# Fitting a minibinder to a Bacteroidota SRPBCC protein

The starting design is a 76-residue helical minibinder that rests its first and third helices against an SRPBCC domain-containing protein from Bacteroidota, shown here as what may be a single domain.

Target sequence: MKSYSQSVKIYGSNEAIFKALTLRIDKWWGEVNHPITGPETVFRVSFGEAYWGFKVIDFTPNIRITWECIESNQVHAGLKGIKEEWLGTKLHWNILEEDDSVSRVDFLHEGLVPAFNCYDVCSSAWDFFITDSLKSYVEEGIGKPEK

Starting binder: NEEEERRRILSSFFGAVRQGPGPEAAEAIREQKERIKRDPELRRKAVNMIEAYYPGASEEARRILREVLEELERLQ

Here is the predicted structure of the unmutated complex.
């Protein structure tokens, strides 16, 4: 069973993208308790009552970063049995600079599989946040995070 | 290809409903009803998303979404 993946072309540098994935997560995705400041950072992303805690387990500036989900409280009014589905999954972000101002972001959410109760919602949400919100934030300064 | 188009449509639906569907978001989904009907995989995923967001929808949005769900359930 294949884990969720997405690839997006972004008109921006690898540095701008890496900053979005560390220092500016709240500008394109969700509210954070503090930015990622280096390897081993533990941080939480919140969406109202829902939240996920992560630990940074790979931190290679401007090239790649991995968030391991160490805490999962997924809440969705219309879904059941989803609370801890992300626990232990890994979110791999890889940045490939294709030109001076053009990069590709390859994202793999290792362990997020179609068998999860949240998959159809989570996969559509990731498609939106990566290909629309993150891309628009890096390219135009206008992200579309949740509050 | 068709999978990429399906993902783009579902991503757009998520963008419309993510902060609680109002009648405009529900109408946007209804406007895509014929596209949803003719693609079984898109239909299944759209139904799952509508059901996930239905409890948080406004009353008018629920009325529109219920109409869509009933039409989709009648398909063979």
């Amino acid at each position: 069973m294949k884990s969720y993946s997405q690839s997006v072309k972004i008109y921006g540098s690898n540095e701008a993208i890496f900053k979005a994935l560390t220092l500016r997560i709240d500008k394109w995705w969700g509210e954070v308790n503090h930015p990622i400041t280096g390897p081993e950072t533990v941080f939480r992303v919140s969406f109202g009552e829902a939240y996920w805690g992560f630990k940074v387990i790979d931190f290679t500036p401007n090239i790649r970063i991995t968030w391991e989900c160490i805490e999962s409280n997924q809440v969705h009014a219309g879904l059941k049995g989803i609370k801890e589905e992300w626990l232990g999954t890994k979110l791999h972000w890889n940045i490939l600079e294709e030109d001076d101002s053009v990069s590709r972001v390859d994202f793999l959410h290792e362990g997020l599989v179609p068998a999860f109760n949240c998959y159809d919602v989570c996969s559509s949400a990731w498609d939106f946040f990566i290909t629309d919100s993150l891309k628009s934030y890096v390219e135009e300064g206008i992200g579309k995070p949740e509050k | 290809n068709e999978e990429e188009e399906r993902r783009r449509i579902l991503s757009s639906f998520f963008g419309a409903v993510r902060q609680g569907p109002g009648p405009e978001a529900a109408e946007a989904i209804r406007e895509q009803k014929e596209r949803i009907k003719r693609d079984p995989e898109l239909r299944r995923k759209a139904v799952n998303m509508i059901e996930a967001y239905y409890p948080g929808a406004s009353e008018e949005a629920r009325r529109i979404l219920r109409e869509v769900l009933e039409e989709l359930e009648r398909l063979q």

On binder helix 1, Arg7 forms a salt bridge with the target's Asp127, Phe14 lies against its Ser124, Ala125, Phe128 and Phe129, and Arg18 pairs with its Glu146. On helix 3, Arg44, Lys45 and Asn48 gather around the target's Asp120, while Ala52 and Pro55 meet its loop from Ala77 to Leu79.

All structures and binding effects here are model predictions, and experiments might show something different. Each candidate adds swaps to the running best, initially the starting design, and is compared with it.

## Along the target's helical face

Q: Is the binder predicted to bind worse after L10D + A52V?

A: Yes, much worse. Binder Leu10 only grazes the target's Ser124. Asp10 hydrogen-bonds to it, but also brings a negative charge close to the target's Asp127. Val52 keeps alanine's contacts with target Gly78 and Leu79 and adds His76 and Val121. Charge repulsion may outweigh these additions, though the branched valine could also fit poorly.

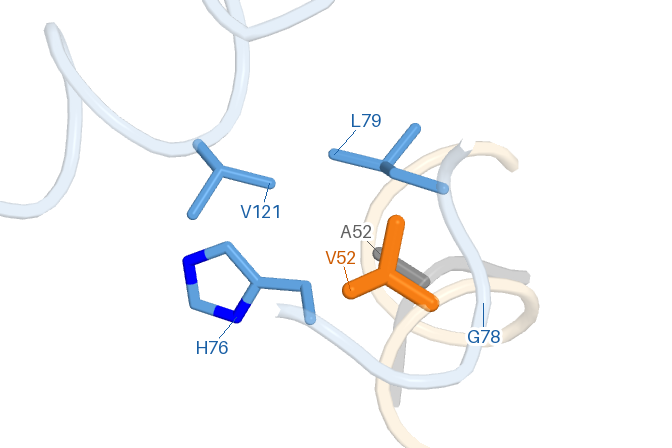
A52V beside target His76, Gly78, Leu79 and Val121, with the old side chain in gray, the new one in orange and target residues in blue. These views use one predicted model apiece and draw its polar contacts as dashes; the text follows the consensus of the predictions, so the two can differ.

Q: Is R7H + F14Y likely to gain or lose affinity?

A: It is predicted to lose a great deal. Binder Arg7 hydrogen-bonds to the backbone of target Ser5 and forms a salt bridge with Asp127. The shorter, mostly neutral His7 keeps only packing and a hydrogen bond with Asp127. Tyr14 covers the same patch as Phe14, so the lost arginine is the likelier cause.

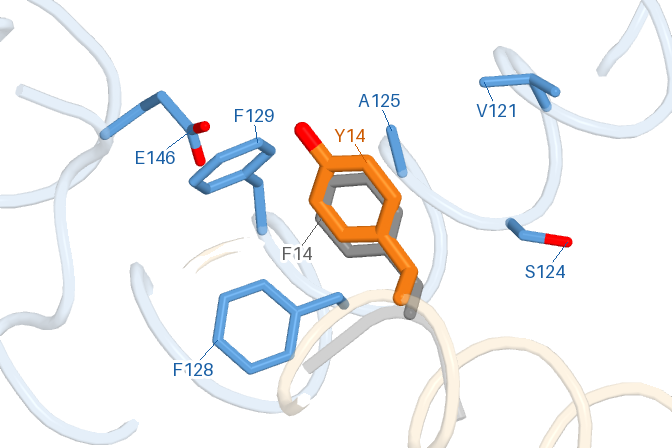
F14Y among target Ser124, Ala125, Phe128, Phe129 and Glu146.

## Around Asp120 and the neighboring loops

Q: Does Q19M + R44E hurt or help predicted binding?

A: It hurts badly, and no reliable bound arrangement emerges. Binder Gln19 only brushes the target's Pro145 and Glu146, whereas Arg44 has a salt bridge with its Asp120. Glutamate there would plausibly turn attraction into repulsion.

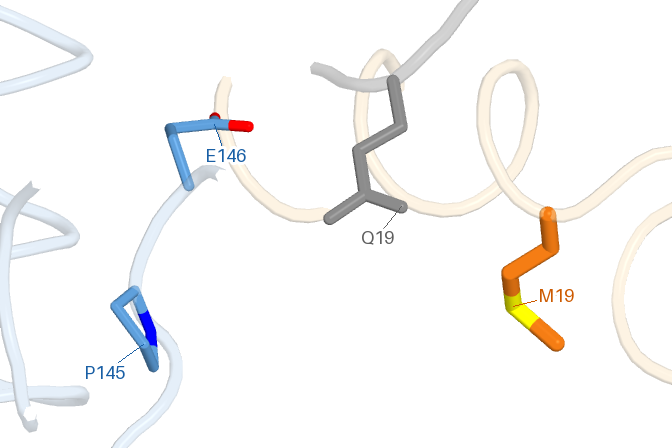
Q19M, laid onto the earlier design's pose, near target Pro145 and Glu146.

Q: Is modelled binding diminished in R44K + Y53N?

A: Yes, sharply, and the binder's position becomes uncertain. Lysine keeps the charge of binder Arg44, but lacks the broad guanidinium group that meets target Asp120. Asn53 removes a ring that lightly touches target His76 and Val121 and may also support the binder's fold. Either change could be responsible.

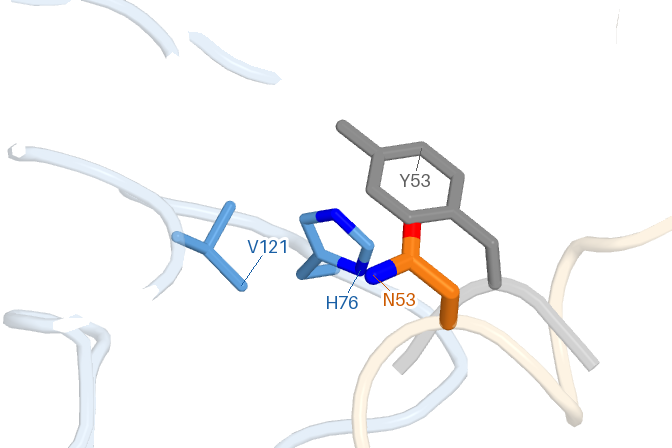
Y53N, laid onto the earlier design's pose, near target His76 and Val121.

Q: Suppose A52G + Y53T goes in. What happens to binding?

A: It would probably weaken greatly, with no dependable placement on the target. Gly52 gives up the methyl group that binder Ala52 sets against target Leu79, and Thr53 drops the ring near target His76. Both new residues are relatively poor helix formers, which may unsettle helix 3.

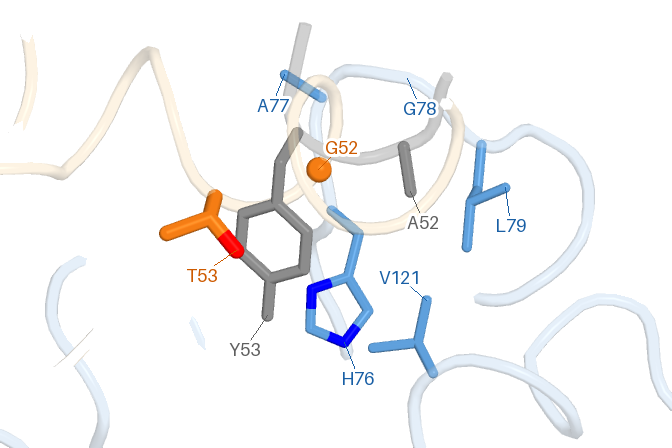
A52G + Y53T beside target His76, Ala77, Gly78, Leu79 and Val121.

Q: Does I9V + N48S make a worse binder in the model?

A: Yes, by a wide margin, and it finds no convincing fit. Binder Ile9 has no stable contact with the target, while Asn48 hydrogen-bonds to target Asp120. Both swaps shorten a side chain, but the contacts cannot show why the pair fares so poorly.

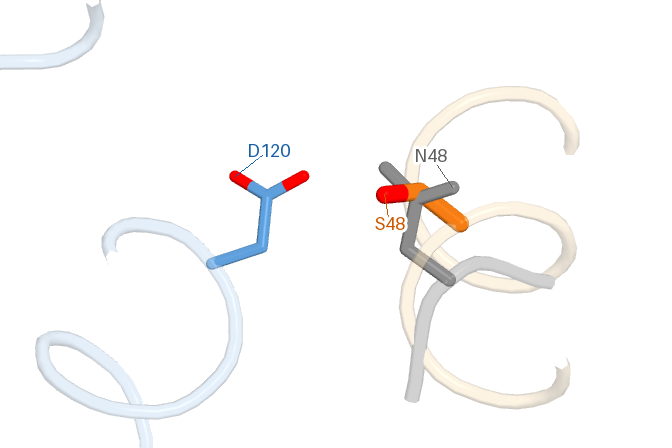
N48S, laid onto the earlier design's pose, near target Asp120.

Q: Is L10A + N48S expected to gain or lose affinity?

A: It is expected to gain, and becomes the running best. Binder Ala10, like leucine, just skims target Ser124. Ser48 loses the hydrogen bond to target Asp120, but binder Lys45 gains a salt bridge to that aspartate and a hydrogen bond to Ser123, and binder Met49 settles against target Val121. Smaller side chains may let these neighbors approach more closely. N48S also appears in the previous candidate, so its accompanying swap evidently matters.

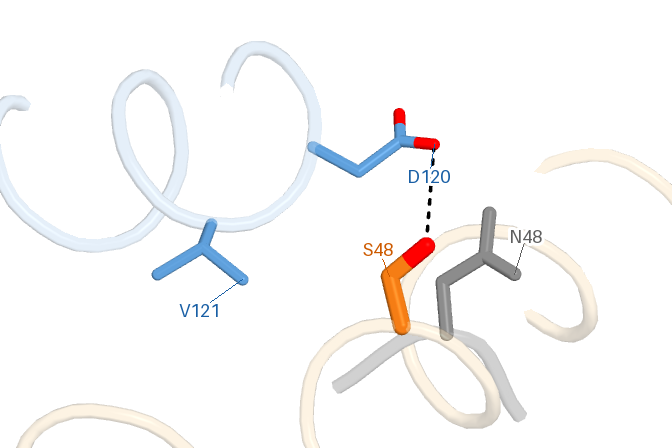
N48S beside target Asp120 and Val121.

## Helix 1 and the Phe128 patch

Q: Does F14W + E51Y help or hurt binding in the prediction?

A: It hurts heavily. Binder Trp14 reaches target His76 and Val121, which Phe14 does not, but leaves Ser124. Tyr51, like the glutamate it replaces, hardly meets target Gly78 and Leu79. Binder Lys45 loses its salt bridge with target Asp120, suggesting that the added bulk shifts the fit.

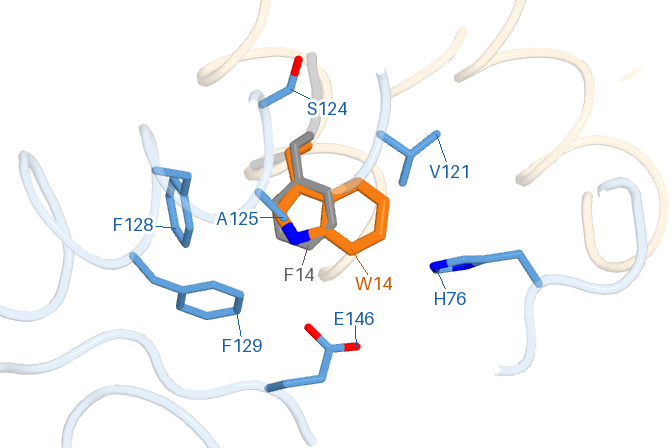
F14W among target His76, Val121, Ser124, Ala125, Phe128 and Phe129.

Q: Does S11W + K45R diminish predicted binding?

A: Yes, severely, leaving no trustworthy model of the complex. Binder Ser11 sits against target Asp127 and Phe128, where tryptophan probably has too little room. Arg45 stays positive, but may not reproduce the way lysine engages both Asp120 and Ser123 on the target.

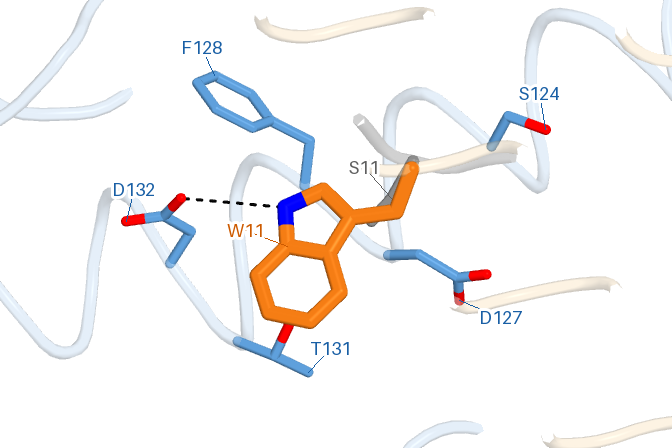
S11W near target Ser124, Asp127, Phe128, Thr131 and Asp132.

Q: What would R7K + A10Q do to binding?

A: It would probably weaken it a lot, and the binder cannot be placed with confidence. Lysine has fewer hydrogen-bond donors than binder Arg7 and may struggle to span target Ser5 and Asp127. Gln10 also puts a longer polar side chain beside target Ser124.

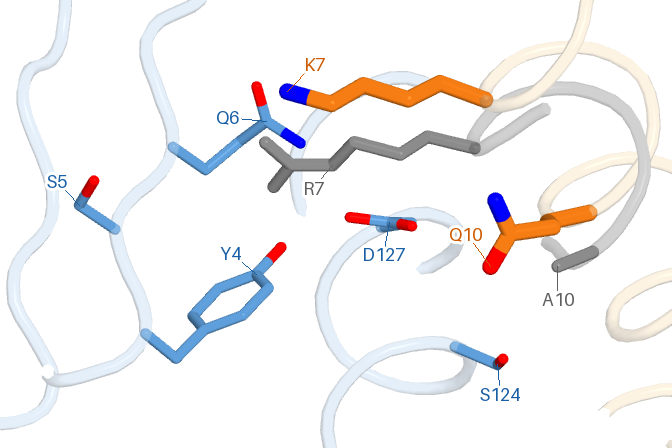
R7K + A10Q near target Tyr4, Ser5, Gln6, Ser124 and Asp127.

## The Glu146 loop and helix 3

Q: Is the binder predicted to be worse after R18I + A52D?

A: Yes, far worse, with its docking left unresolved. Binder Arg18 packs against target Phe128, hydrogen-bonds to the backbone of Lys144 and Pro145, and pairs with Glu146. Isoleucine can make none of those polar bonds. Asp52 meanwhile puts a charge where alanine meets the target's nonpolar Leu79. Both look costly.

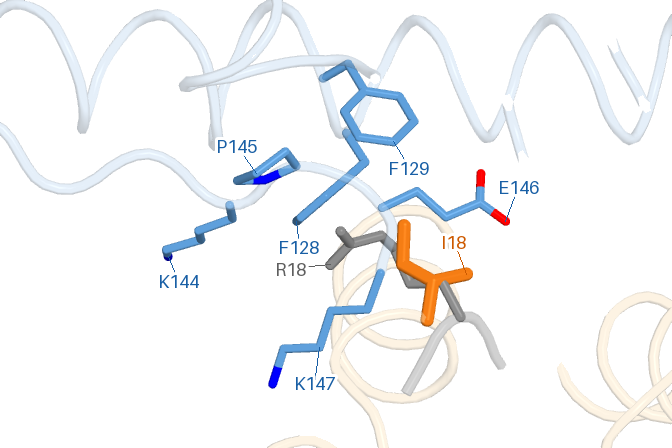
R18I near target Phe128, Phe129, Lys144, Pro145 and Glu146.

Q: Is affinity likely to rise or fall with R18M + R44Y?

A: It is predicted to fall steeply. Binder Met18 packs against target Phe128, Phe129 and Glu146, but loses arginine's hydrogen bonds and salt bridge. Tyr44 scarcely reaches target Asp120, so that salt bridge goes too. Packing appears to be a poor substitute for charge pairing here.

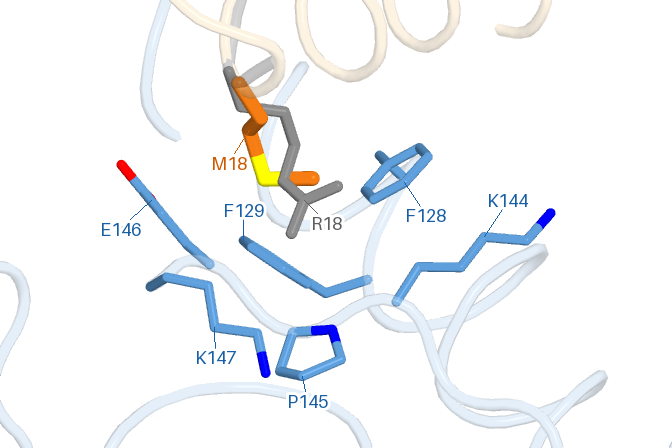
R18M near target Phe128, Phe129, Lys144, Pro145 and Glu146.

## The middle of the interface and its rim

Q: Does S11A + F14L hurt or help modelled binding?

A: It hurts greatly. Binder Ala11 keeps serine's packing on target Asp127 and Phe128, but Leu14 retains only a glancing contact with Ser124. Binder Arg18 also comes away from target Phe128, and Lys45 loses its hydrogen bond to target Ser123. Leucine seems unable to cover the patch as a ring does.

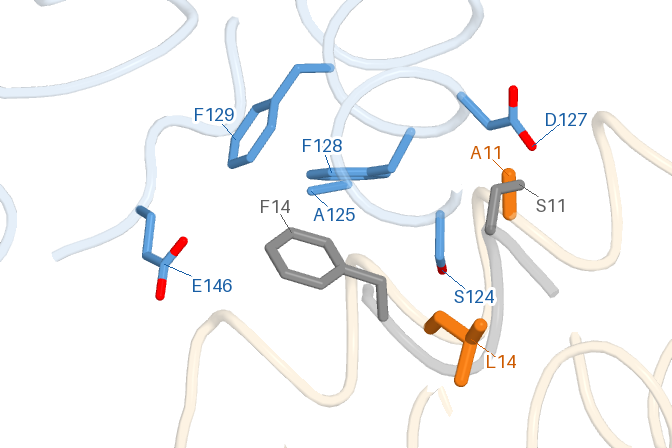
S11A + F14L beside target Ser124, Ala125, Asp127, Phe128 and Phe129.

Q: Is predicted binding diminished in S11G + F14Y?

A: No, it is enhanced, and this candidate becomes the running best. Binder Gly11 touches the target only lightly, while Tyr14 keeps the ring's packing and hydrogen-bonds to target Glu146. Binder Ser48 and Tyr53 now pack on target Asp120 and His76 respectively, though Lys45 loses its salt bridge. Tyr14 lacks the Glu146 bond in the much poorer R7H + F14Y candidate, so its value probably depends on its surroundings, perhaps including room left by glycine.

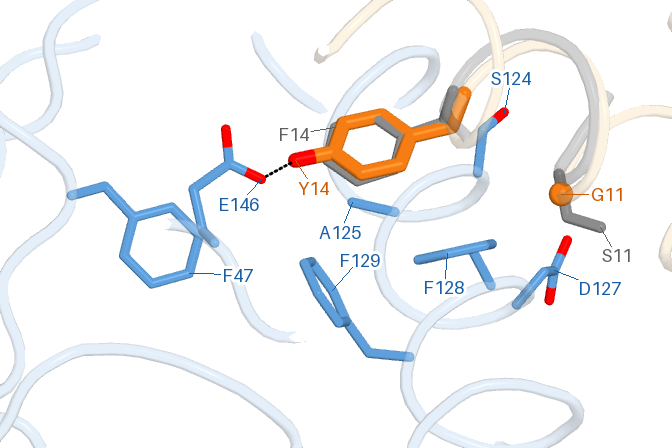
S11G + F14Y beside target Ser124, Ala125, Asp127, Phe128, Phe129 and Glu146.

Q: Suppose Q19R + Y53F is introduced. How does binding respond?

A: Probably with little change, so the running best stays. Neither glutamine nor arginine at binder position 19 holds a steady target contact here. Phe53 packs against target His76 as tyrosine does, suggesting that the hydroxyl is dispensable.

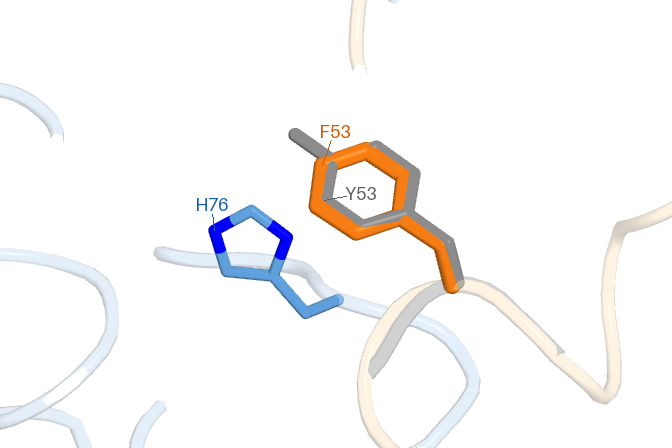
Y53F beside target His76.

Q: Is the binder expected to bind worse after G22M + M49I?

A: No, it is predicted to bind better, and both swaps are kept. Binder position 22, in helix 2, makes no lasting target contact either way, and Ile49 packs on target Ser124 as methionine does. The changes appear elsewhere. Binder Tyr14 reaches target Val121, and Gln19 settles on target Phe128. Binder Arg18 leaves target Phe128, Lys144 and Pro145 and hydrogen-bonds to His76. A subtle repositioning may be at work, but the swapped residues' own contacts do not explain the gain.

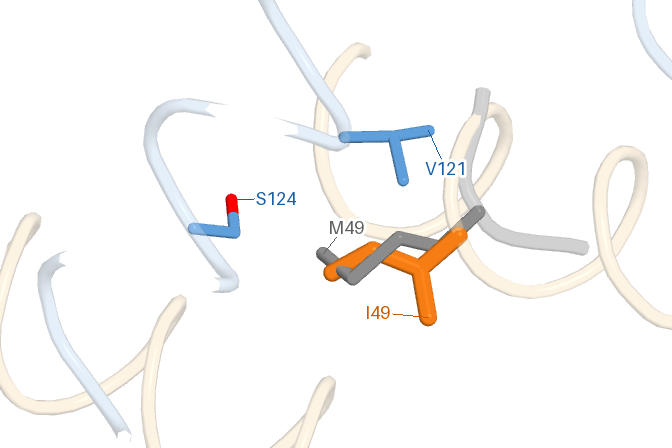
M49I beside target Val121 and Ser124.

## What this target asks of a binder

That candidate is the best overall, carrying L10A + N48S, S11G + F14Y and G22M + M49I. Its interface is modelled with confidence, and it is predicted to bind far better than the start.

Final binder: NEEEERRRIAGSFYGAVRQGPMPEAAEAIREQKERIKRDPELRRKAVSIIEAYYPGASEEARRILREVLEELERLQ

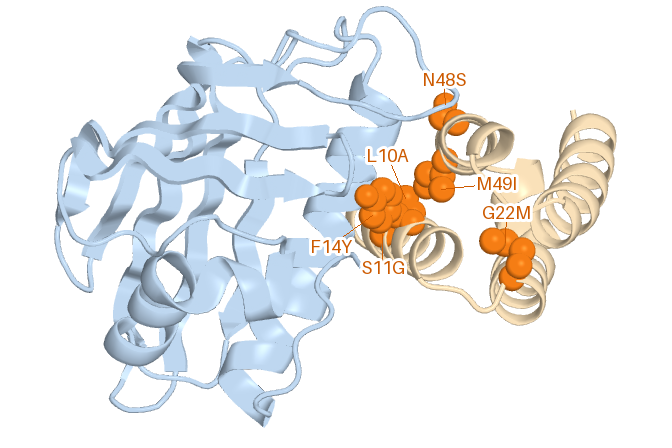
The whole final complex, with the target in pale blue, the binder in pale orange and side chains that differ from the start as orange spheres.

Because the swaps come in pairs, preferences at single positions are inferences. The predictions favor an aromatic ring at binder position 14 on the target's Phe128 and Phe129 patch, with tyrosine able to reach Glu146. Around it they favor long, positive side chains: Arg7 for target Asp127 and Ser5, Arg18 for Glu146, and Arg44 and Lys45 for Asp120.

Small residues suit binder positions 10, 11 and 48 in the best design, and Ala52 and Pro55 lie against the target's Ala77 to Leu79 loop. Ile49 packs on target Ser124, Gln19 hydrogen-bonds to the backbone of target Lys144 and Pro145, and position 53 accepts tyrosine or phenylalanine.

The predictions disfavor candidates that replace those arginines, even with lysine, or bring acidic residues near the target's Asp120 and Asp127. They also argue against tryptophan at binder position 11 or 14, leucine at 14, and valine, glycine or aspartate in place of Ala52.